The target is a bacterial DUF309 domain-containing protein: MSVQPPFDPAAAHRWFSGDFFNRVWEYLEKNDRSCEDSEKMLSLAHASLAHWRLREDATPQNFSIGYWQVSRVYAVLGMAELAHRYGVLSLHAAENEPPFYRAYAHEAIARAAQVGGDDATRMEHLEKARALLDEIEDDEERALLEPDLSELAS

The starting design is a 68-residue minibinder: MLKLKDMTLEEFNKGNKLYREALYKGVNLEEDISDDFSDEEKKILKVIVKFKGFSYLVYRYIERKENQ

The site is largely helical. Binder helix 1 lies against target Trp15 and Asp19, and helix 2 meets target Asp138, Glu140 and Leu144. The following loop and helix 3 cover a hydrophobic target surface that includes Trp25, Trp68, Phe100 and Tyr104, bordered by acidic residues. Every structure and binding outcome here comes from computation rather than experiment.

Each trial mutates the reference, meaning the best design so far. Mutated residues always belong to the binder, and their contact partners to the target.

## Trial 1: positions 55 and 64

Ser55→His/Arg64→Leu replaces a serine hydrogen-bonded to target Asn22 and an arginine paired with Glu151. With these mutations, the binder likely ranks below the reference. His55 only grazes Asn22, and Leu64 finds no stable partner. Losing either polar interaction could account for the decline.

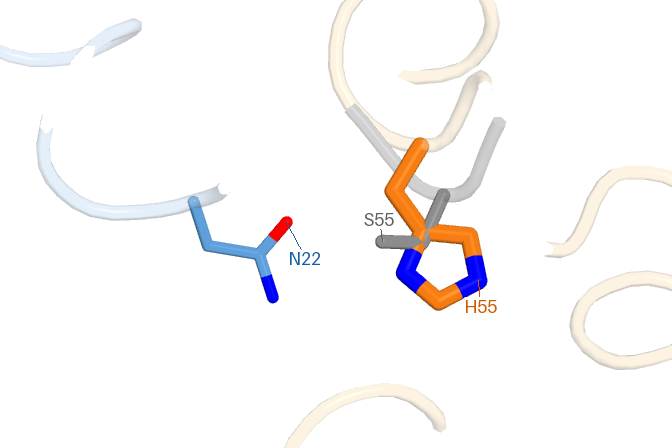
Ser55→His beside target Asn22, with the old side chain gray, the new one orange and target residues blue. Only one of the repeated predictions is pictured each time, with dashes for its possible hydrogen bonds; only those that persist from model to model count as bonds in the text.

## Trial 2: positions 23, 56 and 58

In Leu23→Gln/Tyr56→Trp/Val58→Met, the leucine has a backbone hydrogen bond to target Arg14, the tyrosine rests against Trp25, Leu28 and Trp68, and the valine brushes Leu144. The variant's predicted affinity is maintained, and the reference stands. Gln23 adds a hydrogen bond to Arg55, Trp56 contacts Phe21 and Trp25, and Met58 has no lasting contact. Gains and losses may cancel.

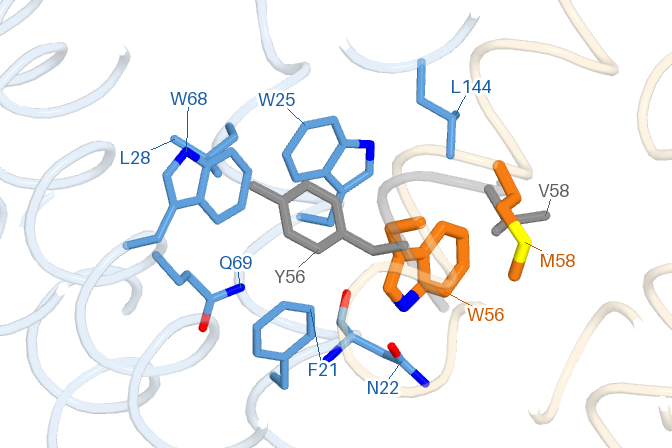
Tyr56→Trp/Val58→Met with target Phe21, Trp25, Leu28, Trp68 and Leu144.

## Trial 3: positions 20 and 23

Arg20→Ile/Leu23→Gln alters an arginine that lies on target Trp15 and pairs with Asp19, along with the leucine bonded to Arg14. The predicted effect on affinity is beneficial, and both mutations are carried forward. Ile20 sits against Trp15 and Gly18, while Gln23 again reaches Arg55. Compact hydrophobic packing may suit this patch better than a salt bridge, although Ile20 is not tested alone.

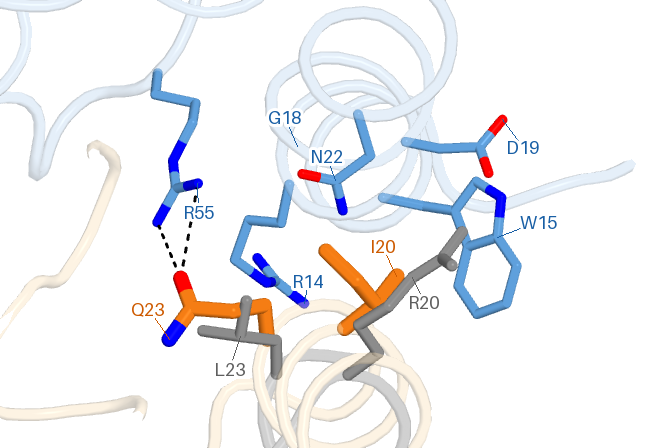
Arg20→Ile/Leu23→Gln with target Arg14, Trp15, Gly18, Asp19 and Arg55.

## Trial 4: positions 55 and 59

Ser55→Thr/Tyr59→Lys changes the hydrogen-bond partner of target Asn22 and a ring resting on Trp25. The computed effect on binding is neutral, so neither is adopted. Thr55 preserves the bond, presumably through its own hydroxyl, and Lys59 just reaches Glu29. The ring at position 59 appears dispensable.

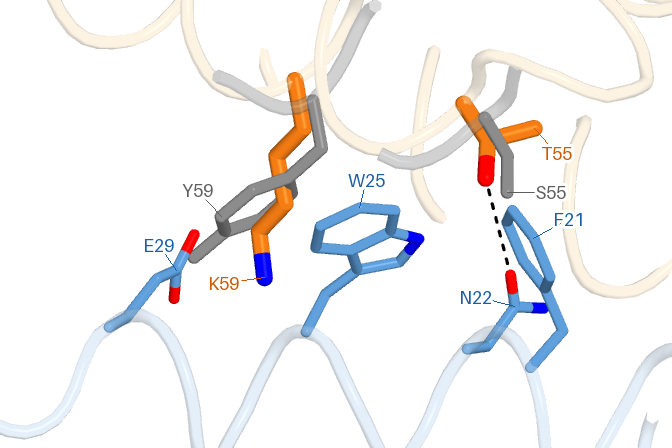
Ser55→Thr/Tyr59→Lys with target Asn22, Trp25 and Glu29.

## Trial 5: positions 52 and 60

Lys52→Arg/Arg60→Asn replaces a lysine against target Gln61 and an arginine that pairs with Asp148 despite lying near Arg72. The modelled complex seems much more loosely bound. Arg52 hydrogen-bonds to Gln61, but Asn60 holds no contact. A short, neutral amide probably cannot replace the salt bridge.

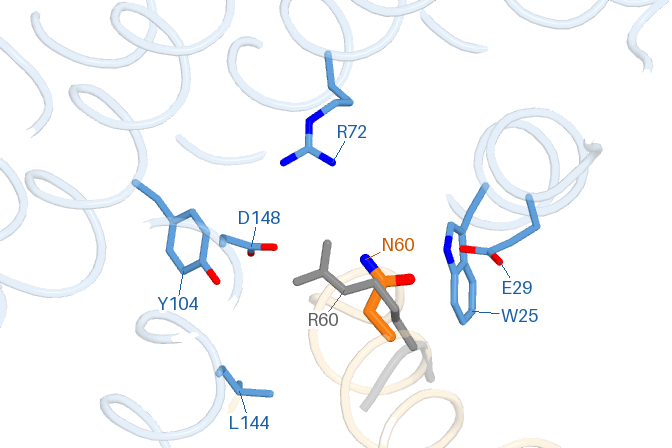
Arg60→Asn with target Arg72 and Asp148.

## Trial 6: positions 4, 54 and 58

In Leu4→Tyr/Phe54→Val/Val58→Met, the leucine touches target Glu140 and Leu144, the phenylalanine nestles among Ile65, Trp68, Phe100 and Tyr101, and Val58 skims Leu144. The mutations are predicted to make the binder bind far worse. Tyr4 and Met58 retain their predecessors' contacts, whereas Val54 loses all four partners. An underfilled aromatic pocket is the likeliest cause.

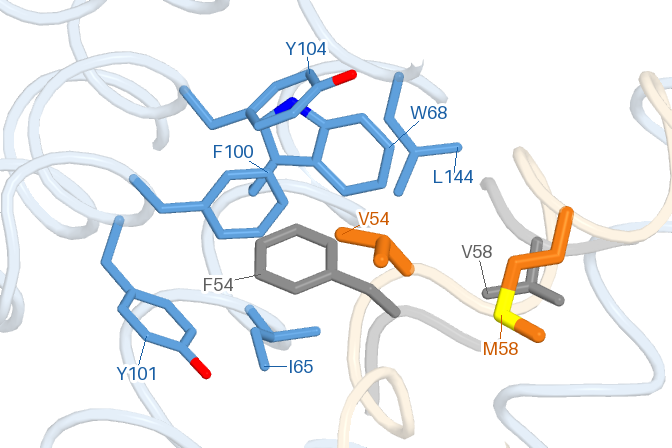
Phe54→Val/Val58→Met with target Ile65, Trp68, Phe100, Tyr101 and Leu144.

## Trial 7: positions 52 and 54

Lys52→Pro/Phe54→Leu changes two loop residues, one against target Gln61 and the other in the aromatic pocket. The binder likely ranks far below the reference. Leu54 keeps Ile65 and Phe100 but misses Trp68 and Tyr101, and Pro52 merely brushes Ile65. Leucine seems a poor substitute for a flat ring, although proline may also strain the loop.

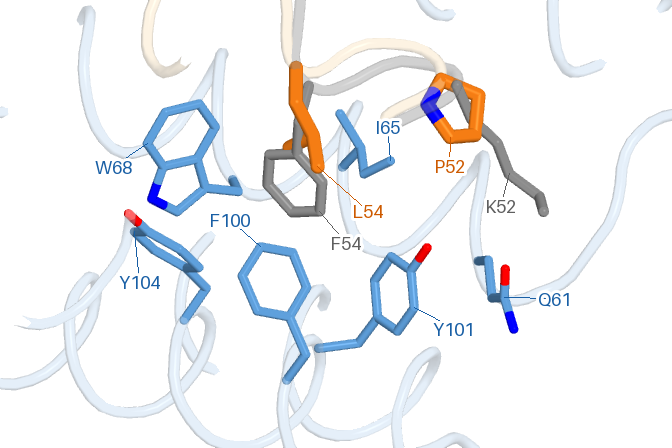
Lys52→Pro/Phe54→Leu with target Gln61, Ile65, Trp68, Phe100 and Tyr101.

## Trial 8: positions 50 and 51

Lys50→Glu/Phe51→Leu replaces a lysine bridging target Asp138 and Glu140 and a ring against Phe100 and Leu144. The variant's predicted affinity falls sharply. It cannot be placed reliably on the target, so its contacts are unknown. Repulsion between carboxylates and reduced hydrophobic packing are both plausible causes.

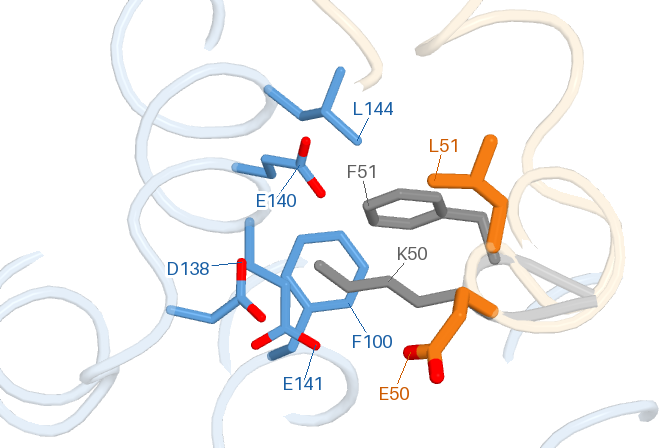
Lys50→Glu/Phe51→Leu laid onto the reference pose, with target Phe100, Asp138, Glu140 and Leu144.

## Trial 9: positions 3, 57 and 59

In Lys3→Ile/Leu57→Asp/Tyr59→Ala, the lysine grazes target Glu140, the leucine contacts Trp68, Tyr104 and Leu144, and the tyrosine lies on Trp25. The expected effect on affinity is detrimental. Ile3 remains peripheral and Ala59 loses contact. Asp57 keeps the leucine's neighbours and hydrogen-bonds to Tyr104, but placing a carboxylate among hydrophobic groups and near target Asp148 is probably costly.

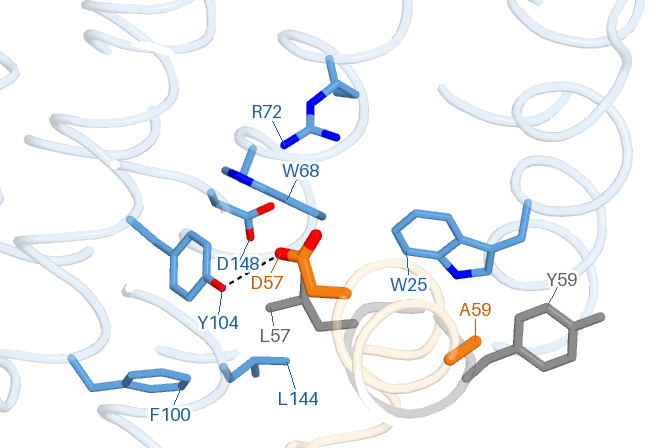
Leu57→Asp/Tyr59→Ala with target Trp25, Trp68, Tyr104, Leu144 and Asp148.

## Trial 10: positions 21 and 57

Glu21→Asp/Leu57→Phe shortens a side chain that hardly meets target Trp15 and enlarges the one against Trp68, Tyr104 and Leu144. The predicted effect on binding is negative. Phe57 gains Ile65 and Phe100, but both it and binder Phe54 lose Trp68. The two binder rings may compete for one pocket.

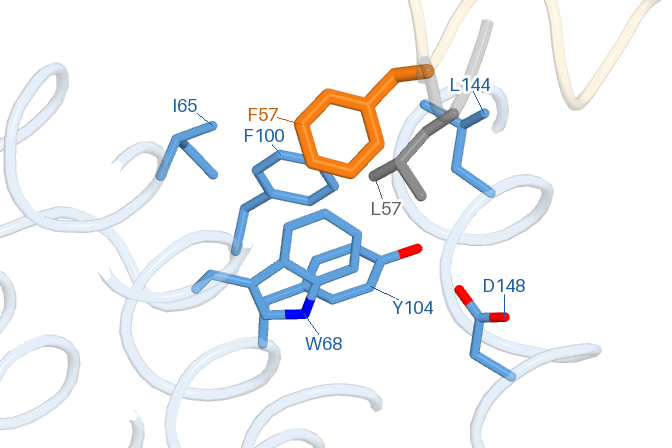
Leu57→Phe with target Ile65, Trp68, Phe100, Tyr104 and Leu144.

## Trial 11: positions 52 and 55

Lys52→Arg/Ser55→Pro alters the lysine against target Gln61 and the serine bonded to Asn22. The modelled complex seems more loosely bound. Arg52 again hydrogen-bonds to Gln61, while Pro55 leans on Phe21 and makes no bond to Asn22. As with histidine, the missing hydroxyl may be responsible, though Arg52 could contribute.

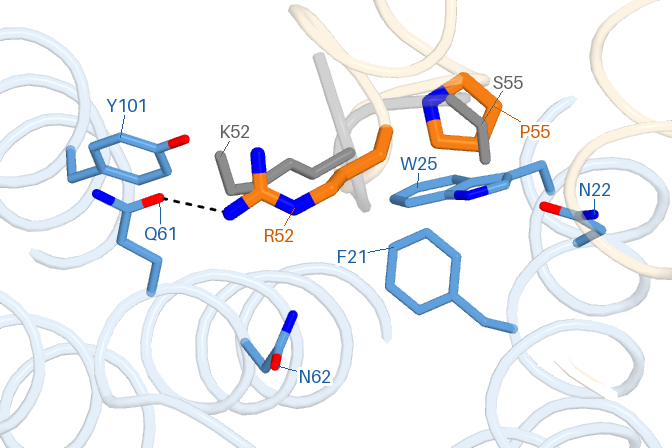
Lys52→Arg/Ser55→Pro with target Phe21, Asn22 and Gln61.

## Trial 12: positions 57 and 59

Leu57→Pro/Tyr59→Lys replaces the leucine against target Trp68, Tyr104 and Leu144 and the tyrosine on Trp25. The pair is predicted to make the binder bind better, and this variant becomes the reference. Pro57 retains Tyr104 and Leu144, and Lys59 now forms a salt bridge with Glu29. Proline is often tolerated in a helix's first turn, and here it may seat helix 3 so that the lysine engages as it does not in trial 4.

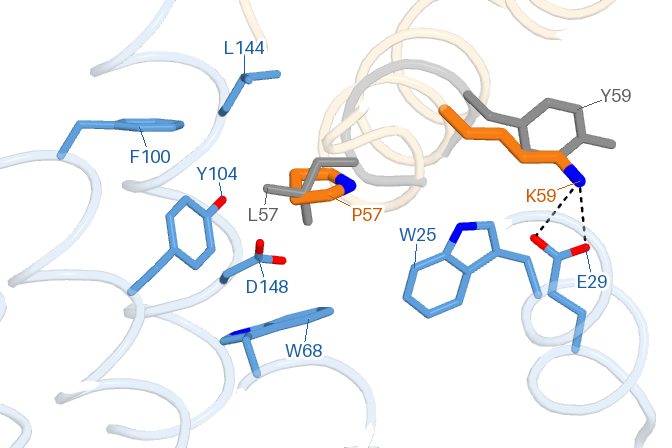
Leu57→Pro/Tyr59→Lys with target Trp25, Glu29, Trp68, Tyr104 and Leu144.

## Trial 13: positions 21 and 61

Glu21→Asp/Tyr61→Trp changes a marginal neighbour of target Trp15 and a ring covering Ala143 and Leu144. The binder likely ranks below the reference. Asp21 stays marginal, while Trp61 keeps both partners and hydrogen-bonds to the Ala143 backbone. Binder Leu4 loses target Leu144 and binder Ile20 loses target Asp19, but the contacts offer no clear explanation.

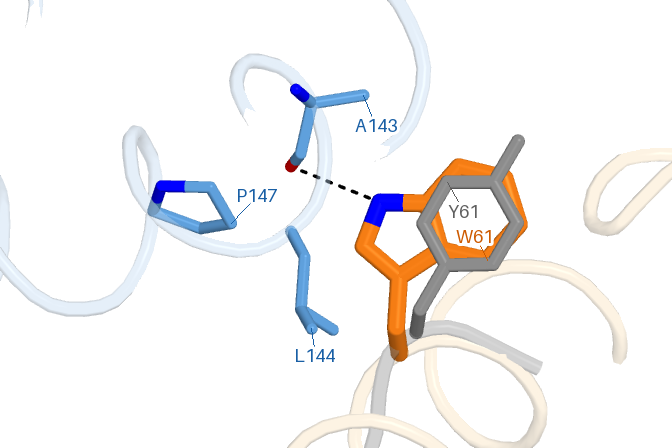
Tyr61→Trp with target Ala143, Leu144 and Pro147.

## Trial 14: positions 24 and 60

In Tyr24→Glu/Arg60→Ser, the tyrosine covers target Ala11 and Trp15 and has a backbone hydrogen bond to Arg14, while the arginine pairs with Asp148 and Glu151. The expected effect on affinity is strongly detrimental. Glu24 retains only Trp15, Ser60 has no steady partner, and binder Ile20 and Gln23 also shed contacts. Two separate parts of the interface probably suffer together.

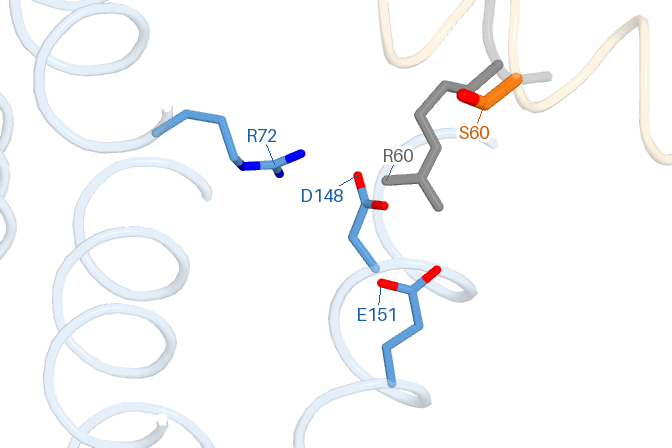
Arg60→Ser with target Arg72, Asp148 and Glu151.

## Trial 15: positions 51 and 56

Phe51→Val/Tyr56→His replaces one ring against target Phe100, Glu140, Glu141 and Leu144 and another against Trp25 and Trp68. The computed effect on binding is strongly negative. Val51 scarcely reaches Leu144, and His56 exchanges Trp68 for Glu29. Both smaller side chains probably leave hydrophobic surface uncovered.

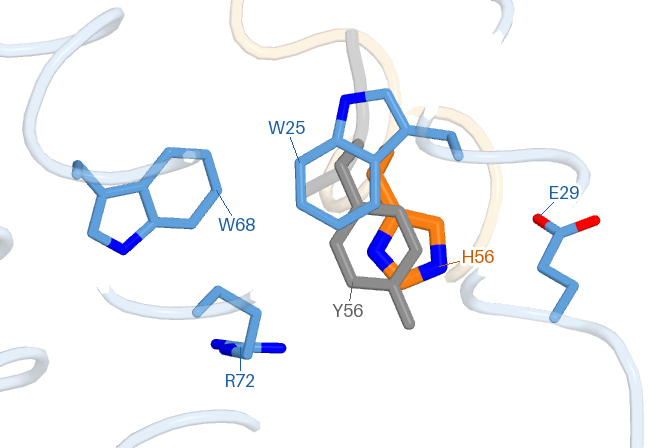
Tyr56→His with target Trp25, Glu29 and Trp68.

## Trial 16: positions 16, 55 and 56

In Asn16→Val/Ser55→Thr/Tyr56→Trp, the asparagine grazes target Asn22, the serine hydrogen-bonds to Asn22 and Trp25, and the tyrosine contacts Trp25 and Trp68. The modelled complex seems more tightly bound, and all three mutations enter the reference. Val16 and Thr55 both press against Asn22, Thr55 keeps both hydrogen bonds, and Trp56 spans Trp25, Leu28, Glu29 and Trp68. Broader packing is the likely benefit. Since Thr55 and Trp56 each appear earlier in neutral variants, the gain may depend on Val16, the combination or the altered background.

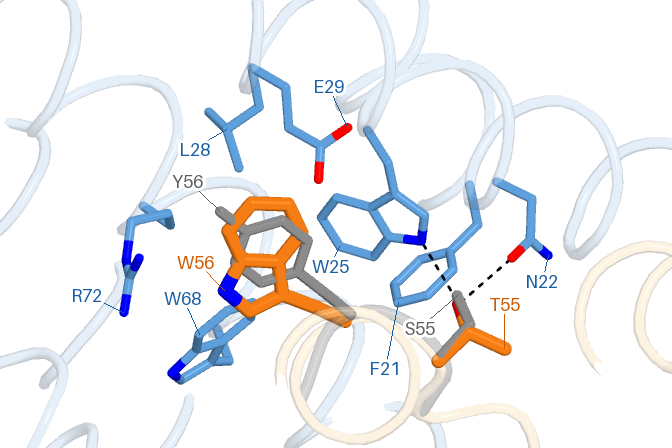
Ser55→Thr/Tyr56→Trp with target Asn22, Trp25, Leu28, Glu29 and Trp68.

## Trial 17: positions 20, 54 and 63

Ile20→Pro/Phe54→Tyr/Glu63→Gln changes the isoleucine on target Trp15, Gly18 and Asp19, the ring in the aromatic pocket, and a carboxylate near Glu29. The variant's predicted affinity decreases. Pro20 loses Gly18, Tyr54 adds Tyr101, Gln63 has no stable partner, and binder Trp56 loses target Trp68. Proline may disturb helix 1, or the added hydroxyl may shift packing around the pocket.

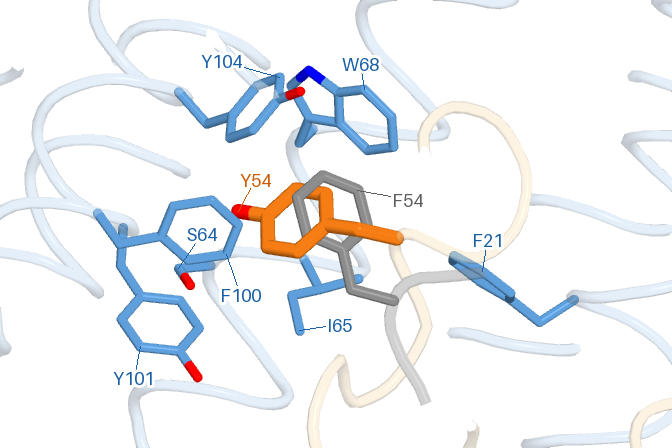
Phe54→Tyr with target Ile65, Trp68, Phe100, Tyr101 and Tyr104.

## Trial 18: positions 51 and 63

Phe51→Ala/Glu63→Arg replaces the ring against target Phe100, Glu141 and Leu144 and reverses the charge near Glu29. The predicted effect on affinity is severely detrimental. Arg63 forms a salt bridge with Glu29, but Ala51 makes no lasting contact. The lost aromatic packing apparently outweighs the improved charge pairing.

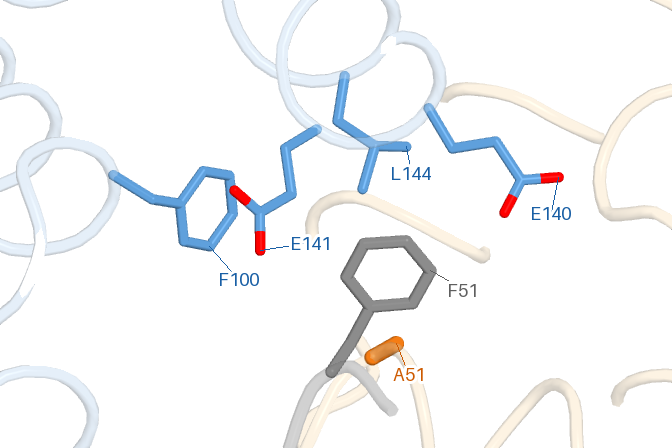
Phe51→Ala with target Phe100, Glu141 and Leu144.

## Trial 19: positions 20 and 56

Ile20→Arg/Trp56→Asn alters the isoleucine on target Trp15, Gly18 and Asp19 and the indole spanning Trp25, Leu28, Glu29 and Trp68. The mutations are expected to make the binder bind far worse. Arg20 keeps those neighbours without recovering its original salt bridge. Asn56 gains Phe21 and a hydrogen bond to Gln69 but loses Leu28 and Glu29. A small amide probably suits this hydrophobic surface poorly, although the reversion may also contribute.

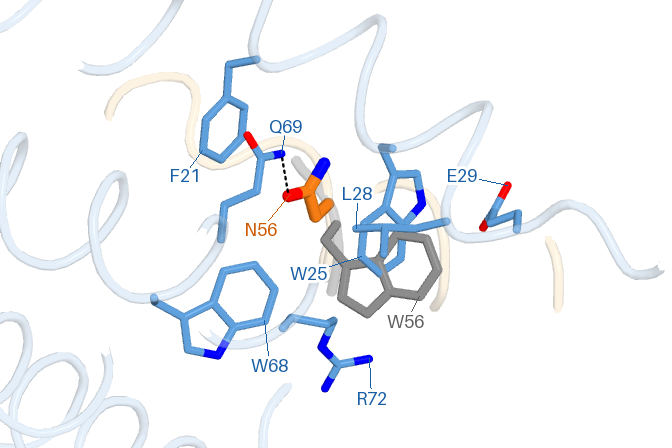
Trp56→Asn with target Phe21, Trp25, Leu28, Glu29, Trp68 and Gln69.

## The resulting design and its interface

The best design is that of trial 16: MLKLKDMTLEEFNKGVKLYIEAQYKGVNLEEDISDDFSDEEKKILKVIVKFKGFTWPVKRYIERKENQ

It carries Asn16→Val/Arg20→Ile/Leu23→Gln/Ser55→Thr/Tyr56→Trp/Leu57→Pro/Tyr59→Lys. Its interface is modelled with confidence, and it is predicted to bind far better than the starting design.

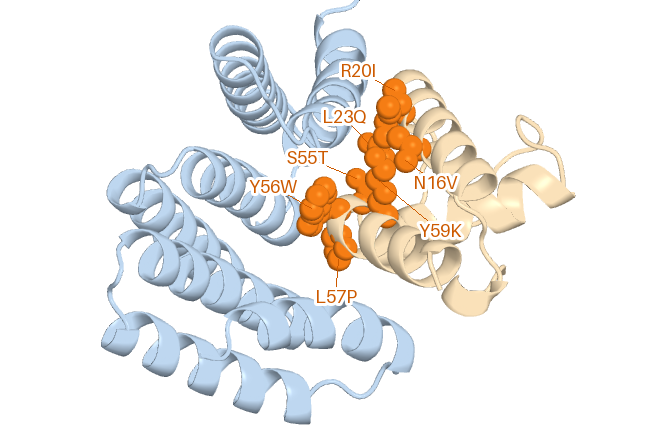
The final complex, with the target pale blue, the binder pale orange and side chains that differ from the start as orange spheres.

Because every trial combines mutations, preferences at single positions remain inferences. Above all, the predictions favor three aromatic binder residues: Phe51 against target Phe100 and Leu144, Phe54 among target Ile65, Trp68, Phe100 and Tyr104, and tryptophan or tyrosine at position 56 against target Trp25. Beside them, they favor serine or threonine at 55 to hydrogen-bond with target Asn22, and a compact nonpolar residue at 57, with proline in the best design. On helix 1, the favored set is Val16, Ile20, Gln23 and Tyr24.

At the acidic border, the predictions favor positive binder residues: Lys50 for target Asp138 and Glu140, and Lys59 for target Glu29. Binder Arg60 also seems worth keeping, since both variants lacking it fare far worse, although its salt bridges are not evident in the final model. The changes to avoid are smaller side chains at 51, 54 or 56, loss of the hydroxyl at 55, an acid or bulky ring at 57, and negative charge at 50. In these predictions, an added hydrogen bond or salt bridge does not compensate for a lost aromatic anchor.